The target is a bacterial ribbon-helix-helix protein, CopG domain-containing, and the sequence may cover just one domain.

Target sequence: MKKNVYSVMLAEDVVNEIDRLADERGMTRSGFINEVLAEYVSVTTPERLIRDVFKRVEALMPGADDLPVFFGEHDNTLSIKSALEYRYRPTIRYEVELYRSPGGSIGELTVNFRTQSPALLAALTEFFGLWRRMEEIYVSSQPGGEEIEYSLDDNKWTRSLALPRGKQYSAAELGRAITDYIRAFDKLLKRFVTGGSIGAEELENAYLAELNAGRLII

Starting binder: SAEDAAYAEAFFKRAAKGKPITEAELQRAVDILKRMGDGESEIMLRFAKRKGLITEDGEVAESVKN

The predicted pose of the binder on its target:
Amino acid sequence: MKKNVYSVMLAEDVVNEIDRLADERGMTRSGFINEVLAEYVSVTTPERLIRDVFKRVEALMPGADDLPVFFGEHDNTLSIKSALEYRYRPTIRYEVELYRSPGGSIGELTVNFRTQSPALLAALTEFFGLWRRMEEIYVSSQPGGEEIEYSLDDNKWTRSLALPRGKQYSAAELGRAITDYIRAFDKLLKRFVTGGSIGAEELENAYLAELNAGRLII
Amino acid sequence: SAEDAAYAEAFFKRAAKGKPITEAELQRAVDILKRMGDGESEIMLRFAKRKGLITEDGEVAESVKN
Repeated sequence: MKKNVYSVMLAEDVVNEIDRLADERGMTRSGFINEVLAEYVSVTTPERLIRDVFKRVEALMPGADDLPVFFGEHDNTLSIKSALEYRYRPTIRYEVELYRSPGGSIGELTVNFRTQSPALLAALTEFFGLWRRMEEIYVSSQPGGEEIEYSLDDNKWTRSLALPRGKQYSAAELGRAITDYIRAFDKLLKRFVTGGSIGAEELENAYLAELNAGRLII
Repeated sequence: SAEDAAYAEAFFKRAAKGKPITEAELQRAVDILKRMGDGESEIMLRFAKRKGLITEDGEVAESVKN
């Protein structure tokens, strides 16, 4: 959303309360004023949209597989922790960033992992490669699909987020799409890297089942 | 090699989108994938089978040949 500087006179007592409320929410004065005015005139700000999406994710993520949600230091990021049932119980942290001014990409998913196990590192690296191949073949190829951008370094895997072209999504729909993606991704990652792990063909079959159920499209 | 892997990857991205492909391009990509033999290569070969680009035996299908 485009922003400009506007000069207005505001009552001092009102501004003092605005500053108090903004501080409670981790917002700037201008950020909070924008949100209040936009709500009154029924305009959704990018900041409000992002917050509504993340609140939806927080509401949907609890379930049979416990994936605790944490809000990040910035109002445009969300973190989700996942514990692997693997030797020494390592943790994976999912981090979702949504852009205030989205282009072809609306945001980014980062999968943070930290482990000293060479076997687990190899399994994770293999999983990310298989996952990327399946997405490029089955998701990016769909009509209106955006090219997905990936990176992998020593301790994180990053994947861009995009919406199918020509389709509009509400905050509730985005929150569900992100939640469904992360839960499906986490489930299949765990099945692949555990001691009774599945092979690449079984992983592909499970991936296609999730895709056919309407998950993994983001 | 990394160059070969990049070729096969780019080829199958085009094929998945329904872009025009040639017999020579497909044969090169299939040869690369058969030589690599890893899980990612098998995913791409299974996709080619599903699309009728290669036969169940892994050979370039007659429908691709001019």

Nothing here was measured: all structures and binding effects are computed predictions.

## Variant 1: position 44

Binder Met44, in helix 3, rests against target Arg133. What does p.Met44Tyr do to binding?

Prediction: It improves binding, so this variant becomes the working design, the best so far and the basis for further changes. Tyr44 keeps Arg133 and also reaches target Ile137, which may add grip, although binder Glu9 stops packing against Arg133.

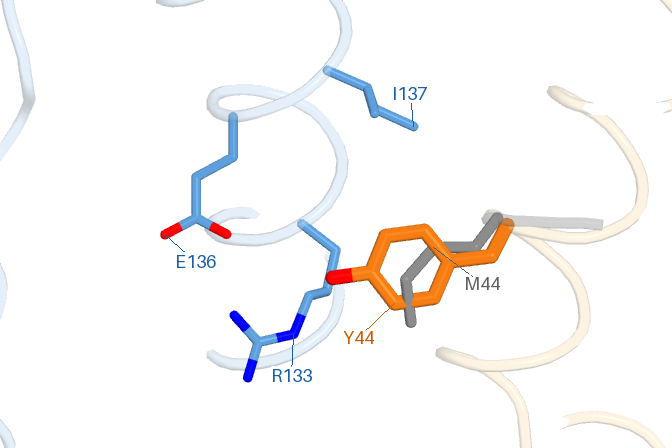
p.Met44Tyr beside target Arg133, Glu136 and Ile137, with the old side chain gray, the new one orange and target residues blue. Here and below, any dashes link polar atoms that lie close in one sampled model; only those that persist from model to model count as bonds in the text.

## Variant 2: position 36

Binder Met36, in helix 2, makes no lasting target contact. Is p.Met36Arg at least as good as the working design?

Prediction: Yes, it surpasses it and is carried forward. Arg36 makes no lasting contact either, so the contacts leave the gain unexplained.

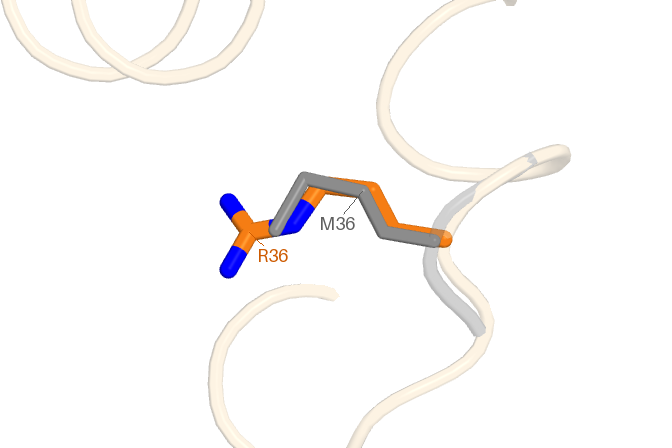
p.Met36Arg, with no target residue near enough to draw.

## Variant 3: position 50

Binder Arg50, in helix 3, hydrogen-bonds to target Tyr138 and forms a salt bridge with target Glu204. Does p.Arg50Trp bind worse than the working design?

Prediction: Yes, far worse, and it is dropped. The variant cannot be placed reliably on the target. Bulky, uncharged tryptophan probably cannot replace arginine's polar links.

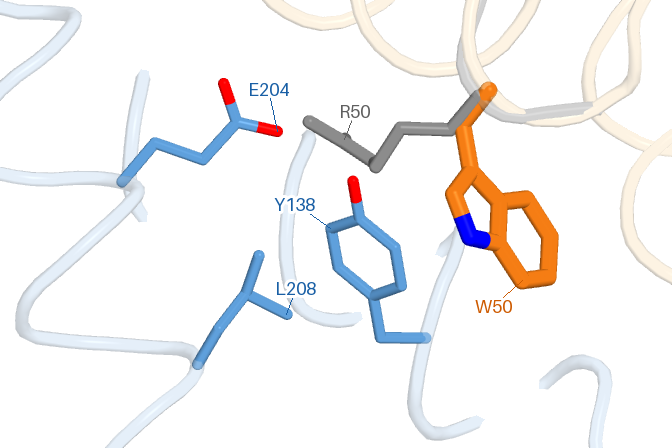
p.Arg50Trp overlaid on the earlier design's pose, near target Tyr138, Glu204 and Leu208.

## Variant 4: position 39

Binder Gly39, in helix 3, only grazes target Leu130 and Ala200. How does p.Gly39Ile affect binding?

Prediction: It impairs binding greatly and is discarded. Ile39 presses against target Glu126, Leu130, Gly199 and Ala200. Binder Glu42 and Ile43 gain Ala200, and binder Arg46 hydrogen-bonds to target Asn205, but Ile43 loses Leu130. Despite the added contacts, the branched side chain may wedge the helix out of its preferred seat.

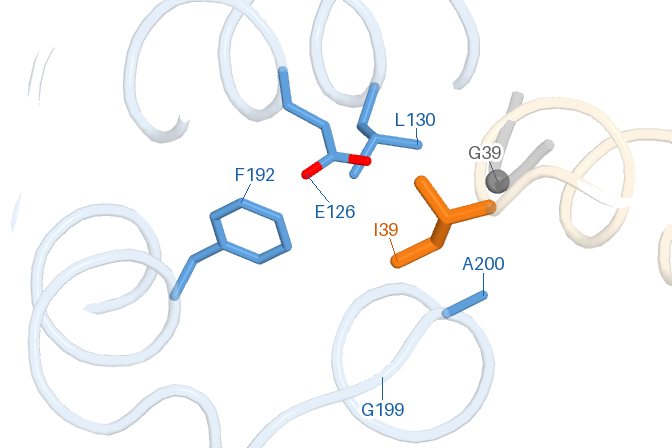
p.Gly39Ile among target Glu126, Leu130, Phe192, Gly199 and Ala200.

## Variant 5: position 16

Binder Ala16, in helix 1, sits against target Ile137. Does p.Ala16Gly at least match the working design?

Prediction: No, it falls short and is set aside. Gly16 merely brushes target Ser141, Gln142 and Pro143, and binder Lys13 loses its packing and salt bridge with target Glu136. Alanine's methyl group probably helps seat helix 1 on Ile137.

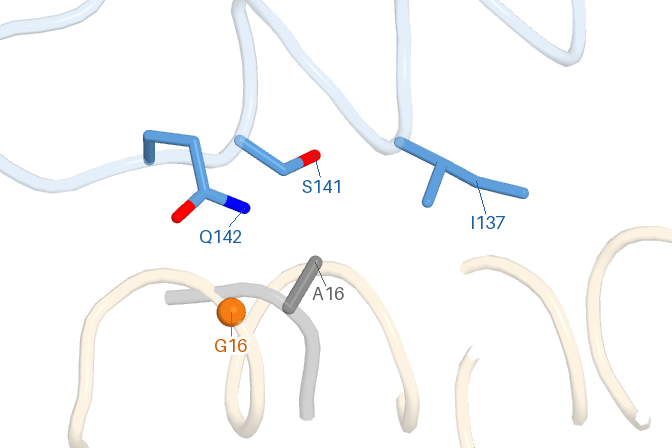
p.Ala16Gly near target Ile137, Ser141 and Gln142.

## Variant 6: position 39

Binder Gly39 still lies lightly against target Leu130 and Ala200. Is p.Gly39Pro a weaker binder than the working design?

Prediction: No, it is stronger and becomes the working design. Pro39 only skims target Glu126, Leu130 and Ala200. With contacts so similar, the gain may come from replacing flexible glycine with a compact residue that steadies the helix's start.

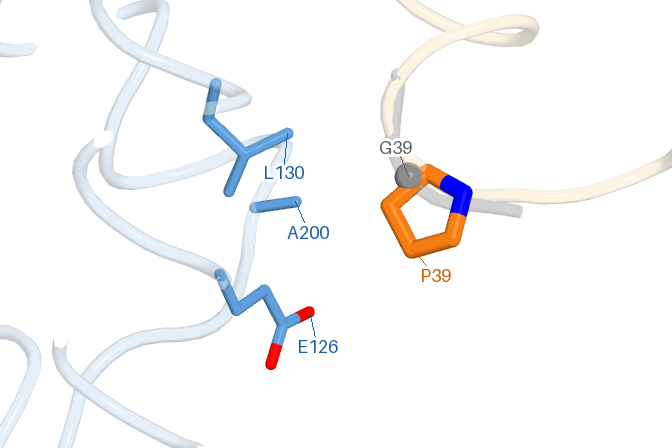
p.Gly39Pro beside target Glu126, Leu130 and Ala200.

## Variant 7: position 40

Binder Glu40, in helix 3, lies against target Gly129, Leu130 and Arg133, forming a salt bridge with the last. What follows for binding from p.Glu40Asn?

Prediction: Binding weakens, and the change is not kept. Shorter, neutral Asn40 touches only Arg133, and binder Tyr44 loses a hydrogen bond to that arginine. Both glutamate's charge and its reach probably matter.

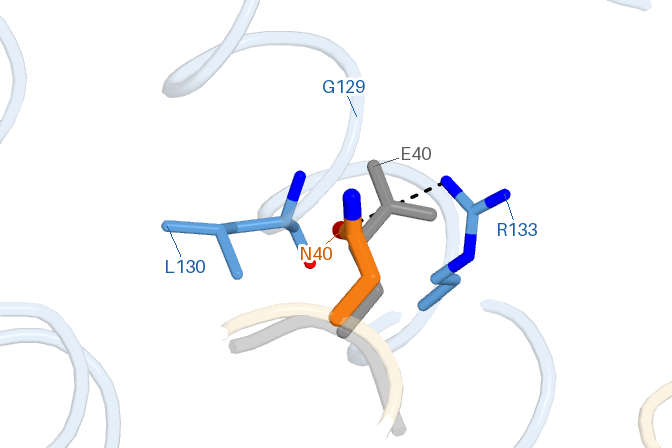
p.Glu40Asn facing target Gly129, Leu130 and Arg133.

## Variant 8: position 1

Binder Ser1, in the terminal loop, has no stable target contact. Does p.Ser1Asp hold its own against the working design?

Prediction: Yes, it roughly matches it, but the working design stays. Asp1 also lacks a stable contact, which likely explains the indifference.

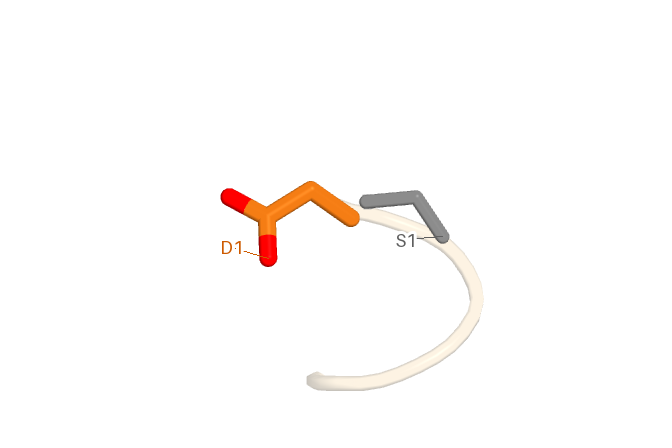
p.Ser1Asp, too far from the target for any of its residues to appear.

## Variant 9: position 40

Binder Glu40 pairs with target Arg133 and also contacts Gly129 and Leu130. Is binding poorer with p.Glu40Lys?

Prediction: Yes, much poorer, so Glu40 stays. Lys40 touches Gly129 and Arg133 without a salt bridge, the binder shifts, and its Lys13 loses the bridge to target Glu136. Repulsion between Lys40 and Arg133 is a likely cause.

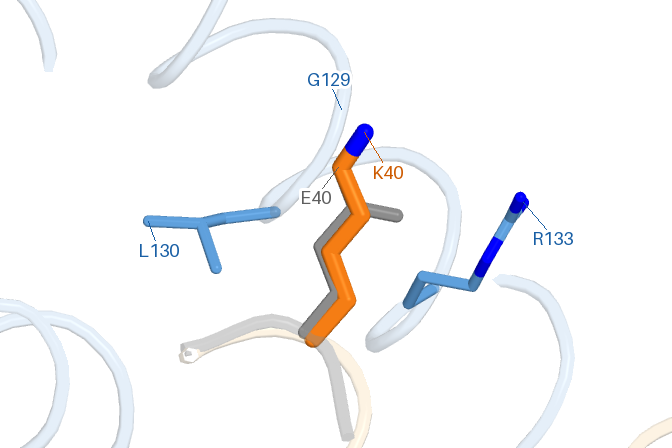
p.Glu40Lys near target Gly129, Leu130 and Arg133.

## Variant 10: position 44

Binder Tyr44 packs against target Arg133 and Ile137 and, in this model, hydrogen-bonds to Arg133. What does p.Tyr44Asp mean for binding?

Prediction: Little effect, and Tyr44 is retained. Asp44 loses Ile137 but contacts Arg133 and forms a salt bridge with it. Binder Glu9 replaces Glu40 in packing against Arg133, while Glu40 gains a bridge to target Arg132. Charge pairing seems to offset the missing ring.

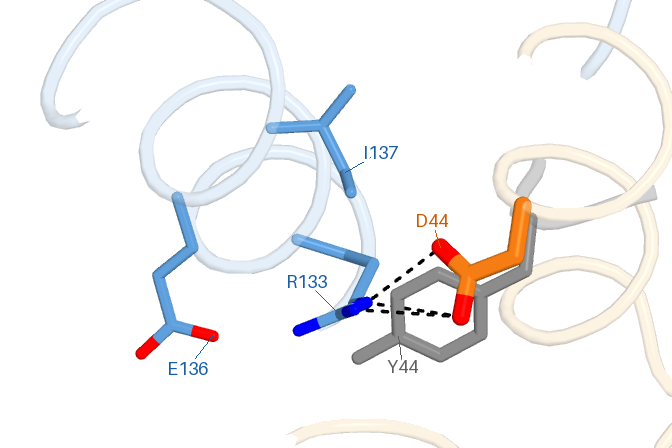
p.Tyr44Asp beside target Arg133, Glu136 and Ile137.

## Variant 11: position 46

Binder Arg46, in helix 3, leans on target Glu201 and forms a salt bridge with Glu204. Does p.Arg46Gln reach the working design's standard?

Prediction: No, it falls far short and is dropped. No dependable binding position emerges. This acidic patch probably needs a positive partner, and glutamine is neutral.

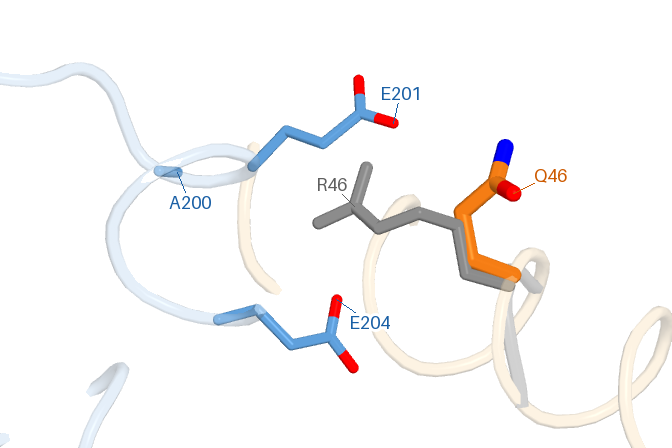
p.Arg46Gln superimposed on the earlier design's pose, near target Ala200, Glu201 and Glu204.

## Variant 12: position 39

Binder Pro39 makes only glancing contact with target Glu126, Leu130 and Ala200. Does p.Pro39Ala bind less well?

Prediction: No, the two are comparable, and Pro39 stays. Ala39 grazes the same residues. Being compact and less flexible than glycine may matter more than having proline's ring.

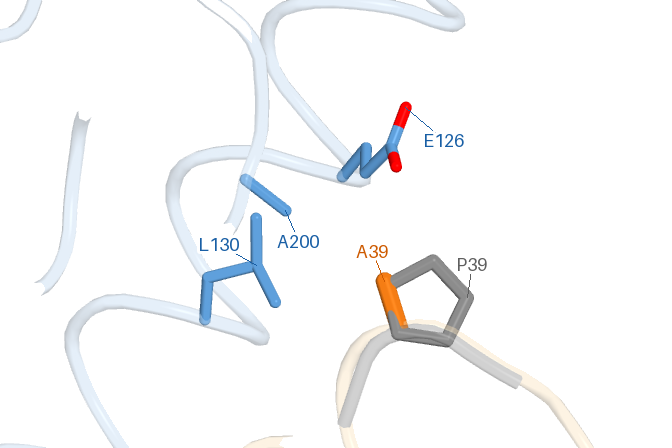
p.Pro39Ala next to target Glu126, Leu130 and Ala200.

## Variant 13: position 16

Binder Ala16 rests its methyl group on target Ile137. How does binding respond to p.Ala16Glu?

Prediction: It suffers badly, and the change is discarded. Glu16 contacts target Ser141 instead, and binder Lys13 again loses its hold on target Glu136. A longer, acidic side chain probably fits poorly between nonpolar Ile137 and acidic Glu136.

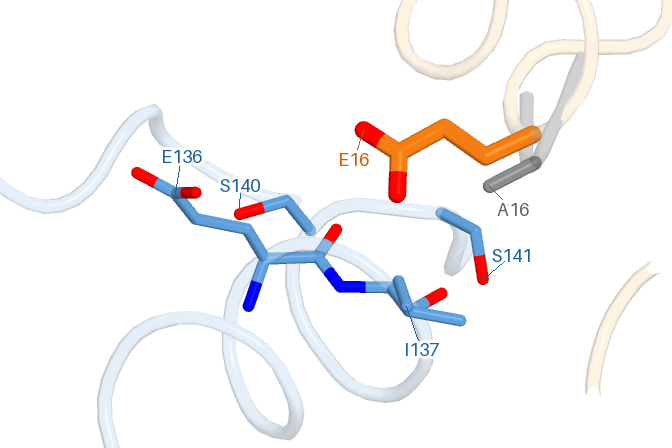
p.Ala16Glu near target Glu136, Ile137, Ser140 and Ser141.

## Variant 14: position 33

Binder Leu33, in helix 2, has no persistent target contact. Is p.Leu33Ala at least the working design's equal?

Prediction: Yes, it does better and takes its place. Ala33 has no persistent contact either, and binder Phe47 loses its packing against target Tyr138. These contacts do not account for the improvement.

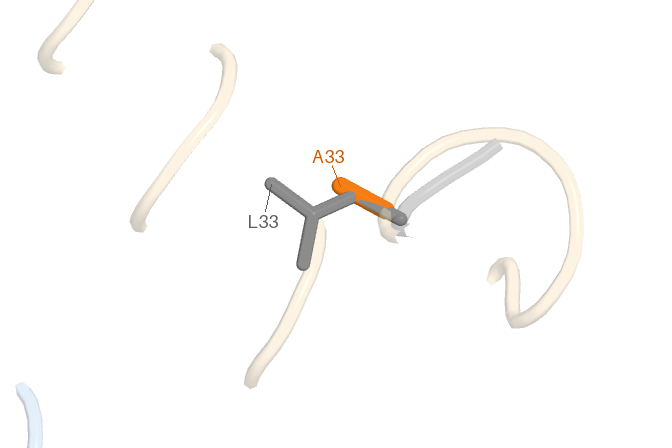
p.Leu33Ala, with no target residue within drawing range.

## Variant 15: position 40

Binder Glu40 retains its contacts with target Gly129, Leu130 and Arg133, including the salt bridge. Does p.Glu40Ile bind worse?

Prediction: Yes, worse, and it is not adopted. Ile40 touches only Arg133, binder Ile43 loses Leu130, and binder Tyr44 stops packing against Arg133. Nonpolar bulk apparently cannot substitute for the charge pair.

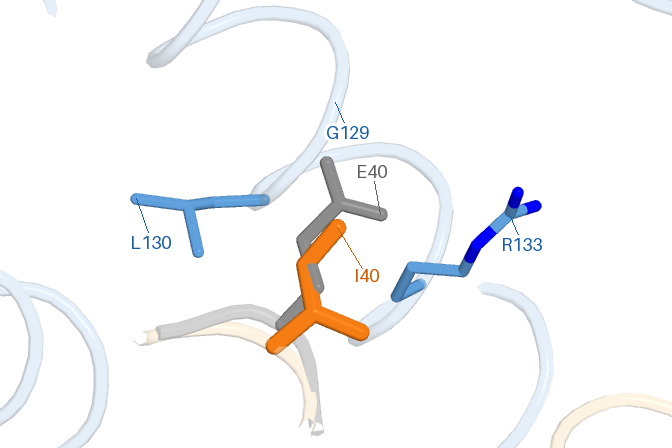
p.Glu40Ile opposite target Gly129, Leu130 and Arg133.

## Variant 16: position 44

Binder Tyr44 spans target Arg133 and Ile137. What is the effect of p.Tyr44Gln on binding?

Prediction: It impairs binding, so Tyr44 remains. Gln44 touches only Arg133, against which binder Glu9 now packs in place of Glu40. Glutamine offers neither tyrosine's contact with Ile137 nor aspartate's salt bridge, which may explain why it trails both.

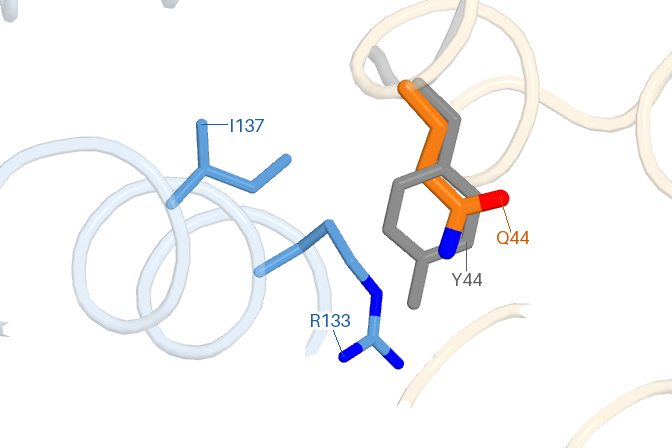
p.Tyr44Gln near target Arg133 and Ile137.

## What the predictions favor

The best design is variant 14, carrying p.Leu33Ala, p.Met36Arg, p.Gly39Pro and p.Met44Tyr. It is predicted to bind far better than the starting binder, with a confidently modelled interface.

Final binder: SAEDAAYAEAFFKRAAKGKPITEAELQRAVDIAKRRGDPESEIYLRFAKRKGLITEDGEVAESVKN

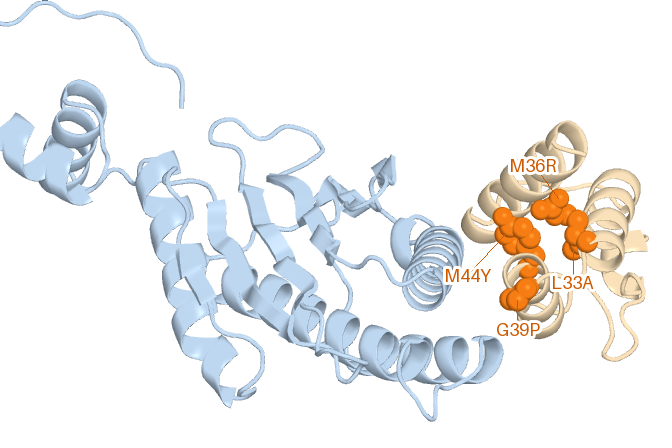
The final complex, with the target pale blue, the binder pale orange and side chains that differ from the start as orange spheres.

The predictions favor a binder whose helix 3 complements two oppositely charged sites. Facing target Arg133, they favor glutamate at binder position 40, with either tyrosine or aspartate at 44. Facing target Glu201, Glu204 and Tyr138, they favor keeping Arg46 and Arg50, though each was tested against only one replacement.

Between these sites, binder Ile43 covers target Leu130 and Met134, while binder Ala16, Tyr44 and Phe47 gather on target Ile137. From helix 1, Glu9 pairs with target Arg133, and Lys13 with target Glu136 and Glu147. Positions 9, 13, 43 and 47 were never varied, so their importance is inferred from contacts alone.

Compact side chains are favored at the edges: alanine at binder position 16, and proline or alanine at 39. Ala33 and Arg36 help for reasons the contacts do not reveal. The predictions argue against bulk at 39, glycine or glutamate at 16, glutamine at 44, removing the positive charge at 46 or 50, and neutralizing or, worse, reversing the charge at 40.